Reading a nanobody interface with an SMI1/KNR4 family protein

The target is an SMI1/KNR4 family protein from Pseudomonadota, or possibly one domain of it: MHATDDECLAWWLACARAYAGLWEGHASQAGLAPSSRAELDALEQRLGCPLPPLLRAYHARIGALNLCENLCSVTQADLASIEPLRAAYPGIADILEDAQDADEQWQLVDQLVAFGDYLGNGNVWCFHRETGEVWYFDHDSAPMLTRMFSDVGGYLDALMYKCLLEVHEQEDDEDTLRRHLGDAIVDKWMY

The starting binder is a nanobody of 118 residues: QVQLVESGGGLVQPGGSLRLSCAASGFDIGGYIFNWYRQVPGQGLEWVTSIGVFGITAYADSVKGRFTVSRDNPKSTVSLQMNSLKPEDTGVYYCMARYVFRRSEYHWGQGTQVTVSS

Predicted starting complex, target first:
Amino acid sequence: MHATDDECLAWWLACARAYAGLWEGHASQAGLAPSSRAELDALEQRLGCPLPPLLRAYHARIGALNLCENLCSVTQADLASIEPLRAAYPGIADILEDAQDADEQWQLVDQLVAFGDYLGNGNVWCFHRETGEVWYFDHDSAPMLTRMFSDVGGYLDALMYKCLLEVHEQEDDEDTLRRHLGDAIVDKWMY
Amino acid sequence: QVQLVESGGGLVQPGGSLRLSCAASGFDIGGYIFNWYRQVPGQGLEWVTSIGVFGITAYADSVKGRFTVSRDNPKSTVSLQMNSLKPEDTGVYYCMARYVFRRSEYHWGQGTQVTVSS
């Protein structure tokens, strides 16, 4: 773990605590629930691959952000929801039935592990088991798979920024966001 | 042309105080998280504190309650007030800025020496 990783985890924890404070007393409280080493080891054994190091560290130090249905989440409510994308959304077979590039998309799908949901609408965040890149699965709109971040750290930075906008009741500066994140991320995730 | 320049280091007795400054130029600092790191003699680089967008702060356990980070976006400066200094706080203190959305965009200053000596 590098010194910059310690900085990121401390920053993400500060953000997550600020966000969780908005939901104190709600039935869908966004509680922080760190996972044990044994639970994370069992998860990696079940997946047949390691978690990206920062995602593992996030779950060890901070834990799943339990969000109400109108907010994005870092991960599912528990580690059992972290699973291969093909298992997480079997309906991909119907989406790809008539696709011209179905074989190529299946090859990518089989590399993806779902680790977070977006608004509970069936779209999910995935990491690529070999590269650690973060992909977005969109069950409703083409393209079905979009590479959004080079790693989980970039995803967590963006997620925590969205959480802070909620905490401070601020609106995004869309032009600044598009310049730094690109249109695909802003269109798919920030709106 | 991005630059971070630290200042305010020096020699101080244990229990004393120093205020470090990090002056930023060549970019809009509003979307940046600012960090203080220190290189302690004989040890690796150590994260000390962060201040991010909207003024949210985080501190390493070793400095909590003694150090206070602040930012002044109109003046493009970040400051570190260090109180109750100990010999183990001796080191070169670096300012680092990273953009909130892209971890690979790190900007480092050249460092300022802090020496706490009895």
């Amino acid at each position: 773990m590098h010194a910059t990783d310690d900085e990121c985890l401390a920053w993400w924890l500060a953000c997550a605590r600020a966000y969780a404070g908005l939901w104190e007393g709600h039935a869908s409280q966004a509680g922080l629930a760190p996972s044990s080493r044994a639970e994370l080891d069992a998860l990696e054994q079940r997946l047949g691959c390691p978690l990206p190091p920062l995602l593992r560290a996030y779950h060890a130090r901070i834990g799943a952000l339990n969000l109400c249905e109108n907010l994005c989440s870092v991960t599912q409510a528990d580690l059992a929801s972290i699973e291969p994308l093909r298992a997480a959304y079997p309906g991909i077979a119907d989406i790809l039935e008539d696709a011209q590039d179905a074989d190529e998309q299946w090859q990518l799908v089989d590399q993806l592990v779902a680790f977070g949901d977006y608004l509970g609408n069936g779209n999910v965040w995935c990491f690529h088991r070999e590269t650690g890149e973060v992909w977005y699965f969109d069950h409703d709109s083409a393209p079905m798979l979009t590479r959004m971040f080079s790693d989980v750290g970039g995803y967590l930075d963006a997620l925590m920024y969205k959480c802070l906008l909620e905490v401070h009741e601020q609106e995004d500066d869309e032009d600044t966001l598009r310049r730094h994140l690109g249109d695909a991320i802003v269109d798919k995730w920030m709106y | 042309q991005v630059q971070l320049v630290e200042s305010g280091g020096g020699l101080v007795q244990p229990g004393g105080s120093l205020r470090l400054s990090c002056a930023a130029s060549g970019f809009d600092i509003g979307g940046y998280i600012f960090n203080w790191y220190r290189q302690v003699p004989g040890q690796g680089l150590e994260w000390v504190t962060s201040i991010g967008v909207f003024g949210i702060t985080a501190y390493a356990d070793s400095v909590k309650g003694r150090f206070t980070v602040s930012r002044d976006n109109p003046k493009s400066t970040v400051s570190l007030q260090m109180n109750s200094l100990k010999p183990e706080d001796t080191g070169v203190y670096y300012c680092m800025a990273r953009y909130v959305f892209r971890r690979s965009e790190y900007h480092w200053g050249q460092g300022t020496q802090v020496t706490v000596s009895s």

The site is mostly helical. It includes a largely nonpolar surface around the target's W11, A14, Y161, L164 and L165, along with its acidic E7 and D157 and its H168 and H180. All three binder CDR loops and part of the framework meet it. Numbering runs sequentially along each chain, without an antibody scheme, and mutations are always in the binder. Structures and binding effects alike are computed, and none has been tested experimentally.

What happens with Y99H+V100I in CDR3? The binder's Y99 hydrogen-bonds to the target's H180, while V100 only grazes target D157 and Y161. This variant is expected to be a stronger binder and becomes the working design. H99 keeps the hydrogen bond, and I100 settles against Y161. Isoleucine's extra carbon may fill a gap beside that ring, though either mutation could be responsible.

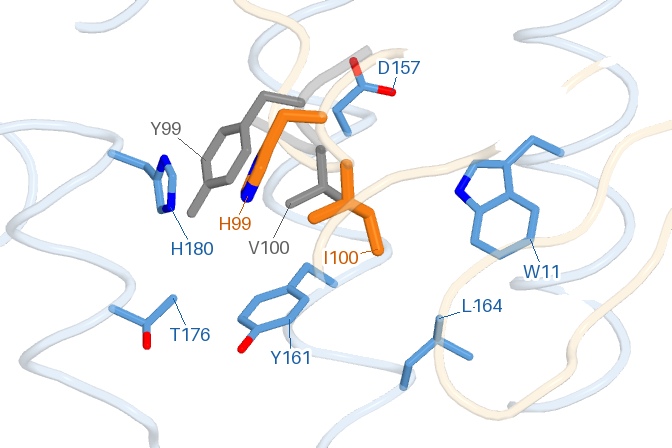
Y99H+V100I near target D157, Y161 and H180, with old side chains in gray, new ones in orange and target residues in blue. These views use one predicted model apiece and draw its polar contacts as dashes; the text follows the consensus of the predictions, so the two can differ.

How does F54Y+F101R fare? In CDR2, F54 lies against the target's L164, H168 and Q170, and in CDR3, F101 rests among its A158, Y161, H180 and L181. A far weaker binder is expected, and the working design stands. The variant cannot be placed reliably on the target. A hydroxyl and a positive charge may be costly on these largely nonpolar patches, but their effects cannot be separated.

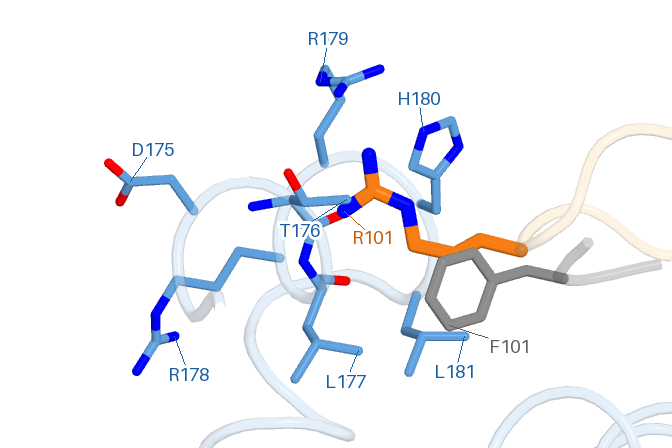
F101R in a superposition, with target L177, H180 and L181.

What about I56P+I100T? The binder's I56 covers target W11, A14 and L164, and I100 leans on target Y161. The pair is expected to make a much weaker binder and is dropped. No dependable arrangement of the complex emerges. Proline constrains the backbone and threonine is smaller and more polar than isoleucine, so either could loosen a hydrophobic contact.

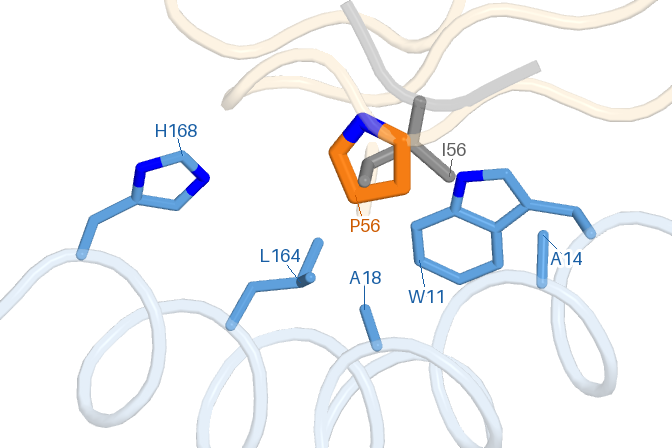
I56P beside target W11, A14 and L164.

Where does I33V+F54R+R102L+Y106N lead? I33 in CDR1 sits on the target's W11, and F54 on its L164, H168 and Q170. The backbone of R102 hydrogen-bonds to target D157, and Y106 brushes target T4. The expectation is a far weaker binder, so none of these is kept. The nanobody docks differently, with R54 forming a salt bridge to target E171. V33 and L102 only skim other parts of the surface, and N106 has no lasting partner. No single mutation can be blamed for the move.

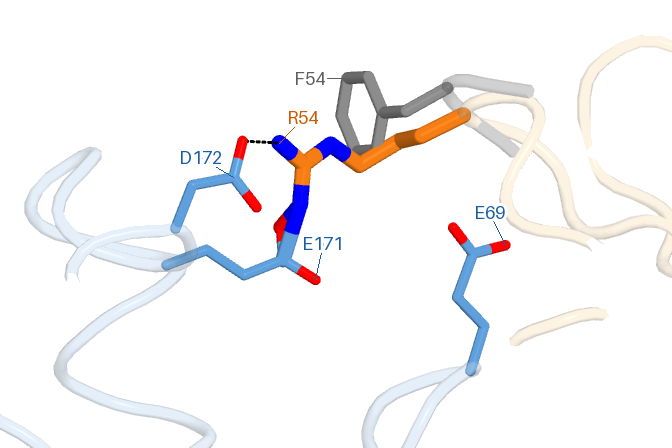
F54R in a superposition, with target E69, E171 and D172.

What does G55N do? G55 lies in CDR2 and makes no sustained contact with the target. The variant is expected to be a stronger binder, and N55 joins the working design. Asparagine finds no regular partner either, so the contacts do not explain the gain. It might steady the loop between the binder's F54 and I56, but that is conjecture.

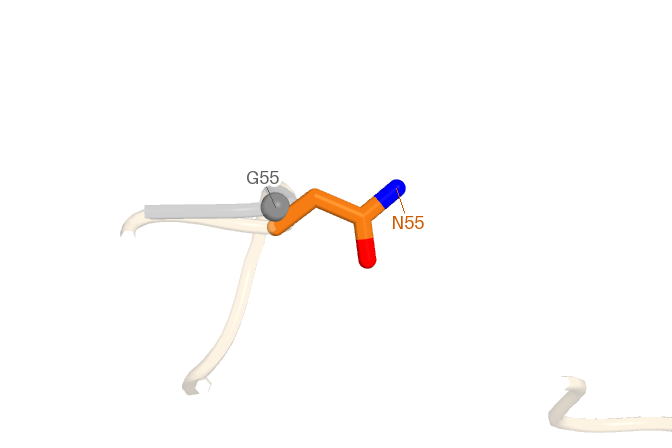
G55N, with no target residue close enough to be drawn.

And G31V+S104G? Neither G31 in CDR1 nor S104 in CDR3 touches the target consistently. Again a stronger binder is expected, and both mutations are carried forward. V31 now reaches the target's H180. G104 stays clear, but its neighbor R103 gains a salt bridge to target D151. Valine offers surface that glycine lacks, and added flexibility at 104 may help R103 reach the acid, so both are plausible contributors.

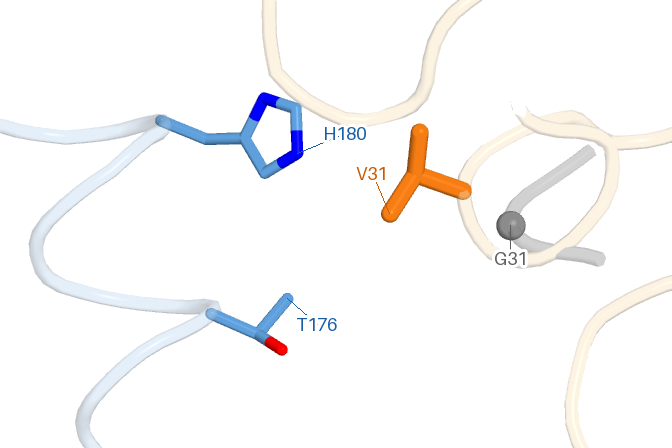
G31V with target T176 and H180.

What comes of G30D+Y32F? These CDR1 residues, G30 and Y32, have no regular partners on the target. The variant is expected to bind about as well as the working design, which stays as it is. D30 and F32 also remain off the surface, which may be why adding a charge and removing a hydroxyl make so little difference.

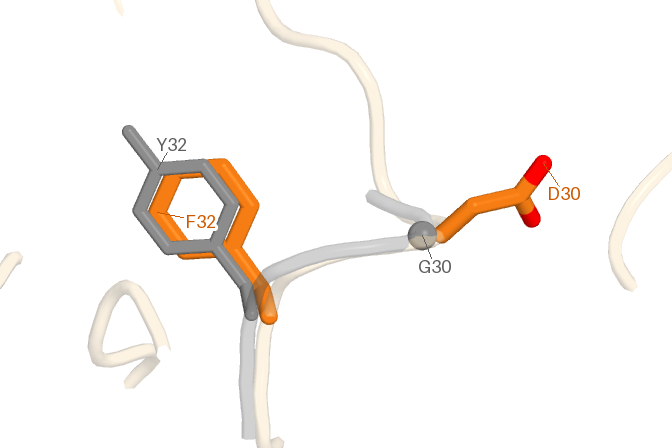
G30D+Y32F, with no target residue near enough to appear.

How does the interface respond to F54R+A58K? F54 contacts the target's L164, L165 and H168, and the small A58 fits against its A10. This is expected to be a much weaker binder, and it is set aside. The nanobody takes another position, where R54 pairs with target E166 and K58 lies against target Y118 and L119. Long, charged side chains probably fit the original nonpolar contacts poorly, and the new salt bridge does not appear to compensate.

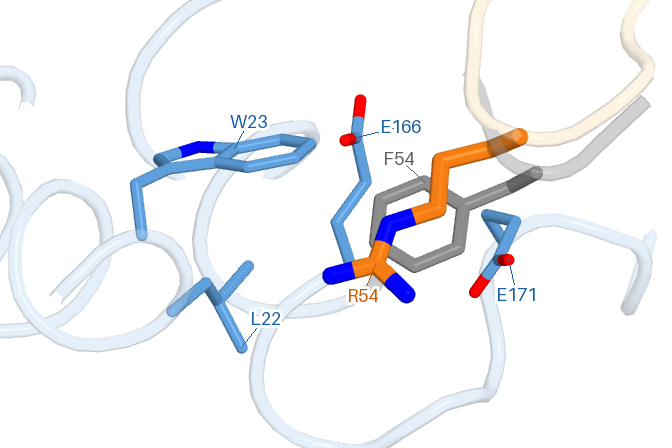
F54R in a superposition, with target L22, W23, E166 and E171.

What would you expect of I33F+N35I? I33 meets the target's W11, and N35 lies against its E7. A far weaker binder is the prediction, leaving the working design unchanged. The modeling yields no trustworthy complex. Phenylalanine may be too bulky here, or isoleucine a poor neighbor for a carboxylate. Adding hydrophobic surface is evidently no guarantee of a better fit.

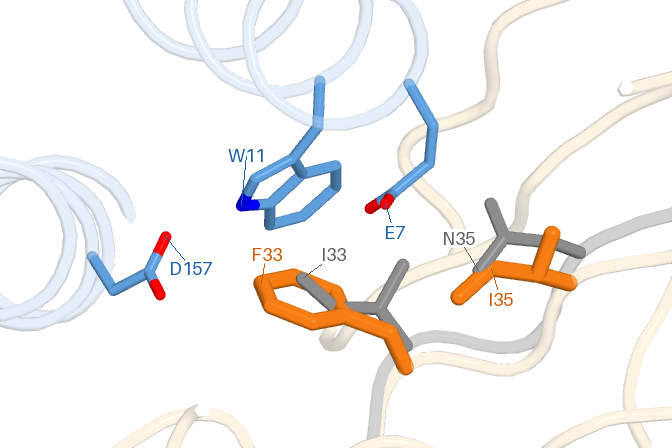
I33F+N35I with target E7, W11 and D157.

What follows from F54R+I56R? Between them, F54 and I56 cover the target's W11, A14, L164, L165 and H168. The variant is expected to be a far weaker binder and goes no further. It binds in a different orientation, with R54 bridging to target E166 and E171 and making a backbone hydrogen bond to E69. R56 lands near the like charge of target K162. Replacing both hydrophobic residues probably removes much of what holds CDR2 in place.

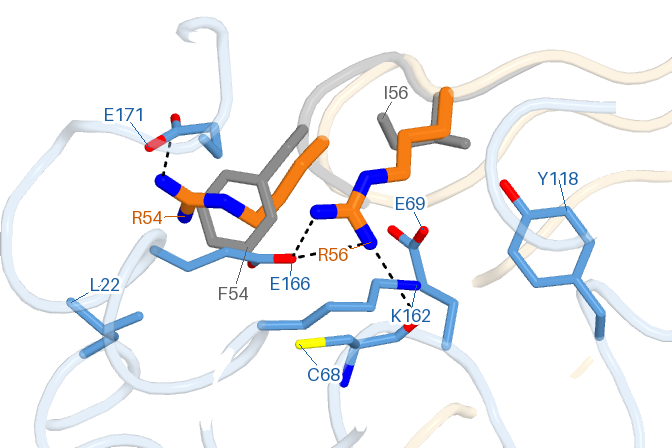
F54R+I56R in a superposition, with target E69, K162, E166 and E171.

What does I33E do on its own? The isoleucine, as before, rests on the target's W11. This one mutation is expected to give a much weaker binder, so I33 stays. E33 still touches W11, and the binder's Y37 gains a hydrogen bond to target E7. However, the binder's R98 loses its salt bridge to E7, and Y37 leaves target T4. A likely explanation is that another negative charge near E7 and D157 upsets the charge pairing while giving W11 a less suitable partner.

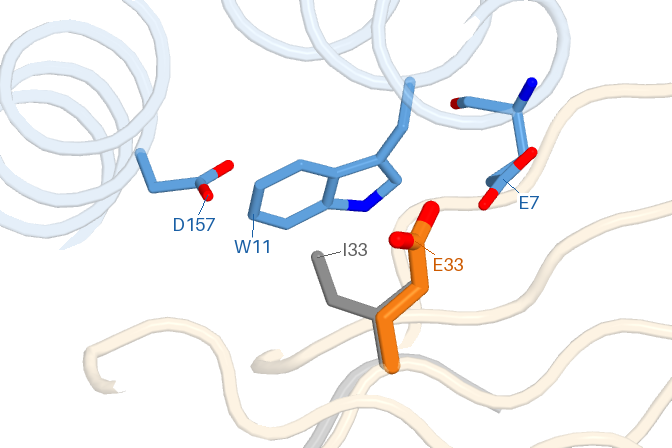
I33E with target E7, W11 and D157.

How about I56R+R98V? I56 lies over the target's W11, A14 and L164, while R98 in CDR3 forms salt bridges with its E7 and D157. Expect a far weaker binder here, and the working design is retained. No convincing binding position is found. The pair puts a charge on a nonpolar patch and takes one away from between two acids, and either could be enough.

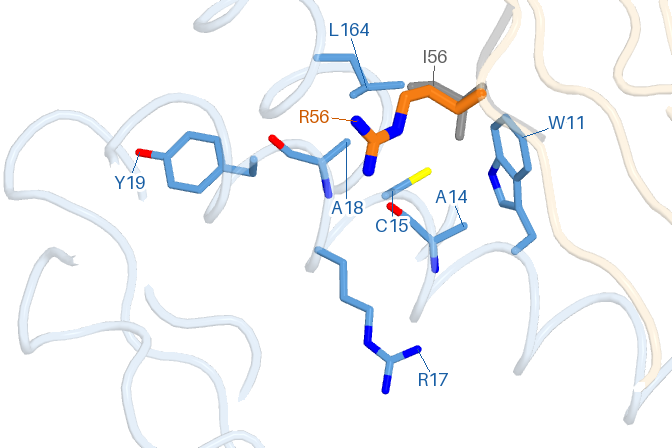
I56R in a superposition, with target W11, A14, R17 and L164.

What is the effect of I33F+N35R? The residues replaced are once more the partners of the target's W11 and E7, respectively. The result is expected to be a much weaker binder and is discarded. Its placement on the target is uncertain. Arginine could in principle pair with E7, but the binder's R98 already does, and two larger side chains may crowd the space. Both variants containing F33 also change N35, so phenylalanine alone remains untested.

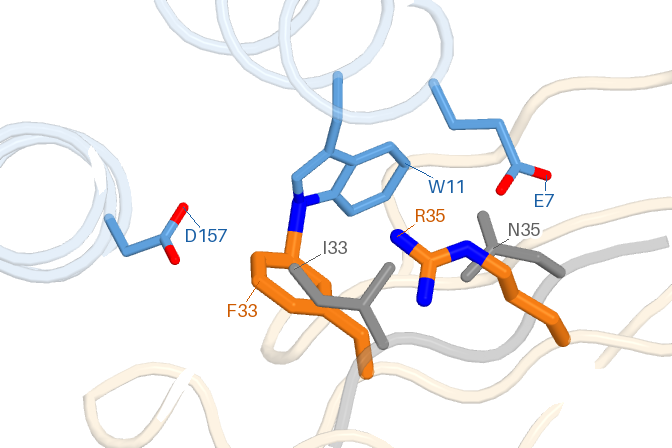
I33F+N35R near target E7, W11 and D157.

What happens with I29L+G30D+Y32F+I56F? The three CDR1 residues make no consistent target contact, and I56 touches target W11, A14 and L164. This variant is expected to be a stronger binder, and all four mutations enter the working design. F56 keeps those partners and extends to target C15, A18 and H168. The binder's S50 now meets W11, its V53 trades W11 for L164, and its A58 leaves A10. D30 just grazes target Y161, while L29 and F32 stay clear. Since G30D+Y32F changed little earlier, the broader ring at 56 is the likeliest cause, although it is not isolated from the others.

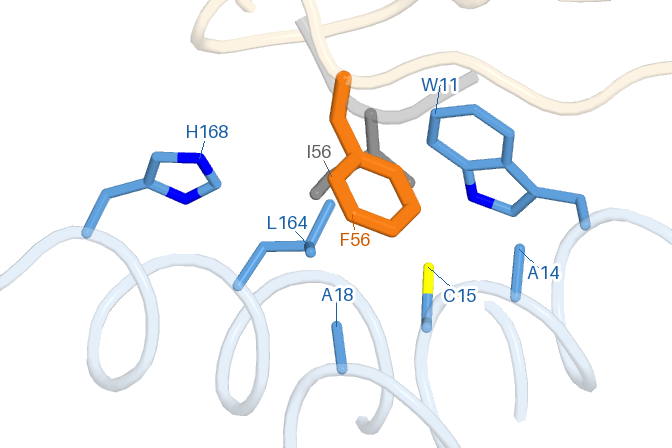
I56F with target W11, A14, C15, A18, L164 and H168.

What does R98Q bring? R98 lies against the target's E7 and forms salt bridges with both E7 and D157. A much weaker binder is expected, so the arginine stays. Q98 merely brushes D157. The binder's N35 comes off E7 and its Y37 off target A3 and T4, despite some new framework contact with target M1. Glutamine is polar but neutral, which suggests that arginine's charge and reach anchor this side of the interface.

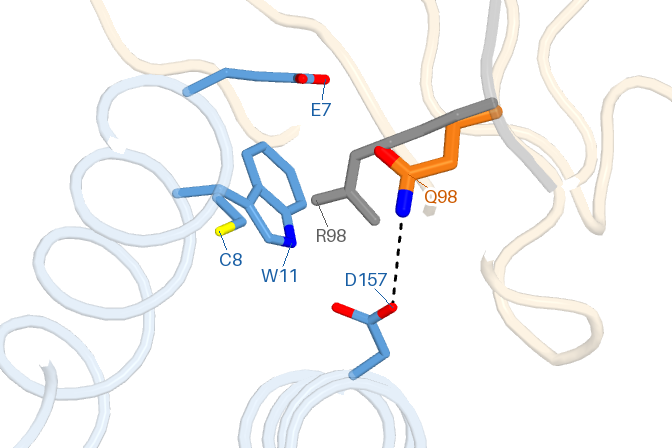
R98Q with target E7, C8, W11 and D157.

And F54R by itself? The phenylalanine nestles against the target's L164, L165, H168 and Q170. The variant is expected to be a far weaker binder, and F54 is kept. R54 finds no stable partner, and the nanobody shifts, pulling its framework Y37 and L45 off the target's N-terminal helix. This mutation is therefore damaging without any help, and may account for much of the loss in the earlier variants that carried it. The two leucines probably need a nonpolar cover.

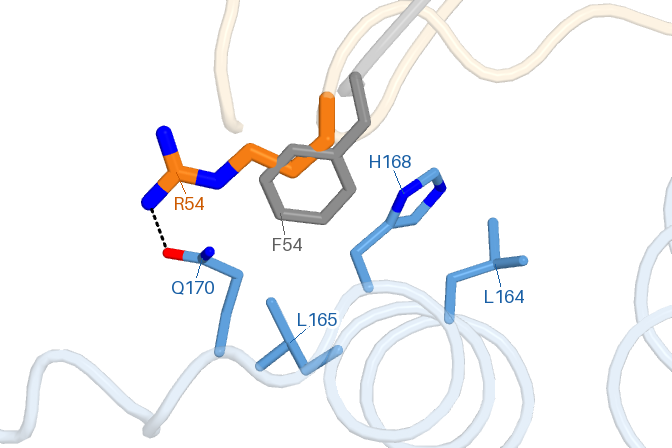
F54R with target L164, L165, H168 and Q170.

How does D30Q+I51W+T57N+I100D turn out? D30 lightly touches the target's Y161, I51 its W11, and T57 its W11 and A14. I100 sits against target D157 and Y161. The variant is expected to be a weaker binder and is not adopted. Q30 and D100 hydrogen-bond to target R179 and H180, respectively, and the binder's D28 gains a salt bridge to R179. W51 and N57 remain marginal. Meanwhile the binder's F101 loses Y161 and its V53 loses L164. The polar gains seem not to repay the lost packing. An acid near D157 is a reasonable suspect, though three other mutations accompany it.

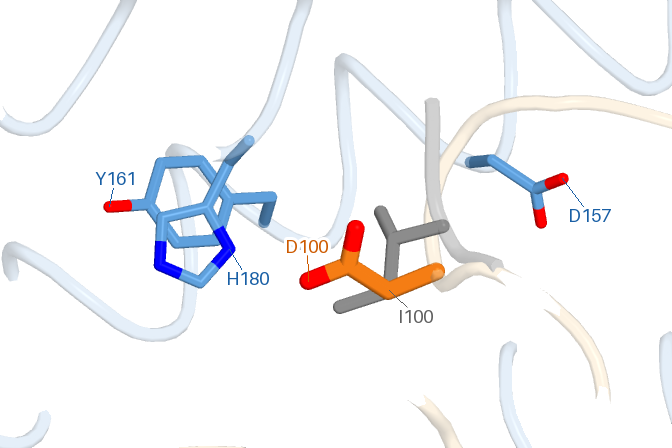
I100D with target D157, Y161 and H180.

What about N35R+F56H? N35 adjoins the target's E7, and F56 spreads over its W11, A14, C15, A18, L164 and H168. The prediction is a much weaker binder, and the working design holds. The complex cannot be modeled with any assurance. Histidine is smaller and more polar than phenylalanine, and arginine may crowd position 35, so the cause could lie with either.

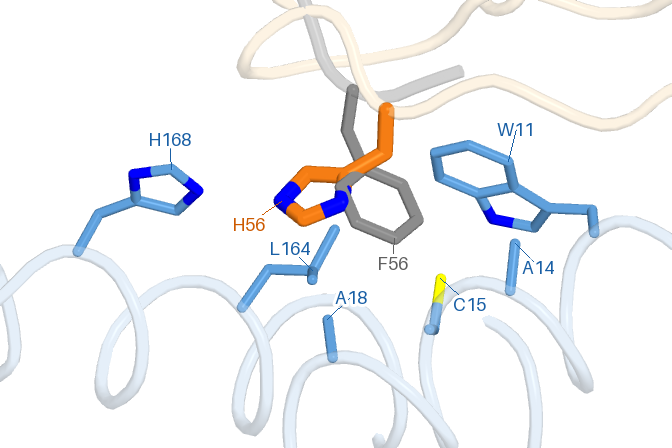
F56H with target W11, A14, A18, L164 and H168.

The best design overall carries I29L+G30D+G31V+Y32F+G55N+I56F+Y99H+V100I+S104G. It is expected to be a far stronger binder than the start, and its interface is modeled with confidence. Its sequence is: QVQLVESGGGLVQPGGSLRLSCAASGFDLDVFIFNWYRQVPGQGLEWVTSIGVFNFTAYADSVKGRFTVSRDNPKSTVSLQMNSLKPEDTGVYYCMARHIFRRGEYHWGQGTQVTVSS

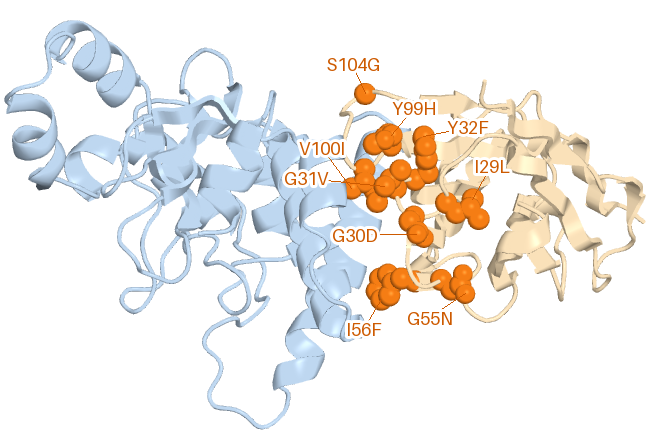
The whole final complex, with the target in pale blue, the binder in pale orange and side chains that differ from the start as orange spheres.

So what does this target want? The predictions favor hydrophobic cover for its nonpolar surface: the binder's I33 on target W11, F54 on L164 and L165, and F56 from W11 across to H168. They also favor nonpolar I100 and F101 around the target's Y161, with V31 and H99 at its H180, although these positions were only changed in combination. The target's acids are best met by arginines, with R98 between E7 and D157 and R103 between D151 and D157. The binder's N35, Y37 and W47 complete the contact around target E7, and N55 is favored for reasons the contacts leave unexplained.

The clearest things to avoid, each shown by a single mutation, are an acid at binder position 33, arginine at 54 and glutamine in place of R98. Combined mutations also argue against replacing N35 with something bulkier, proline at 56, and polar or charged residues at 56, 100 and 101. In these predictions, a new salt bridge or hydrogen bond is a poor trade when it costs the hydrophobic contacts at the center of the site.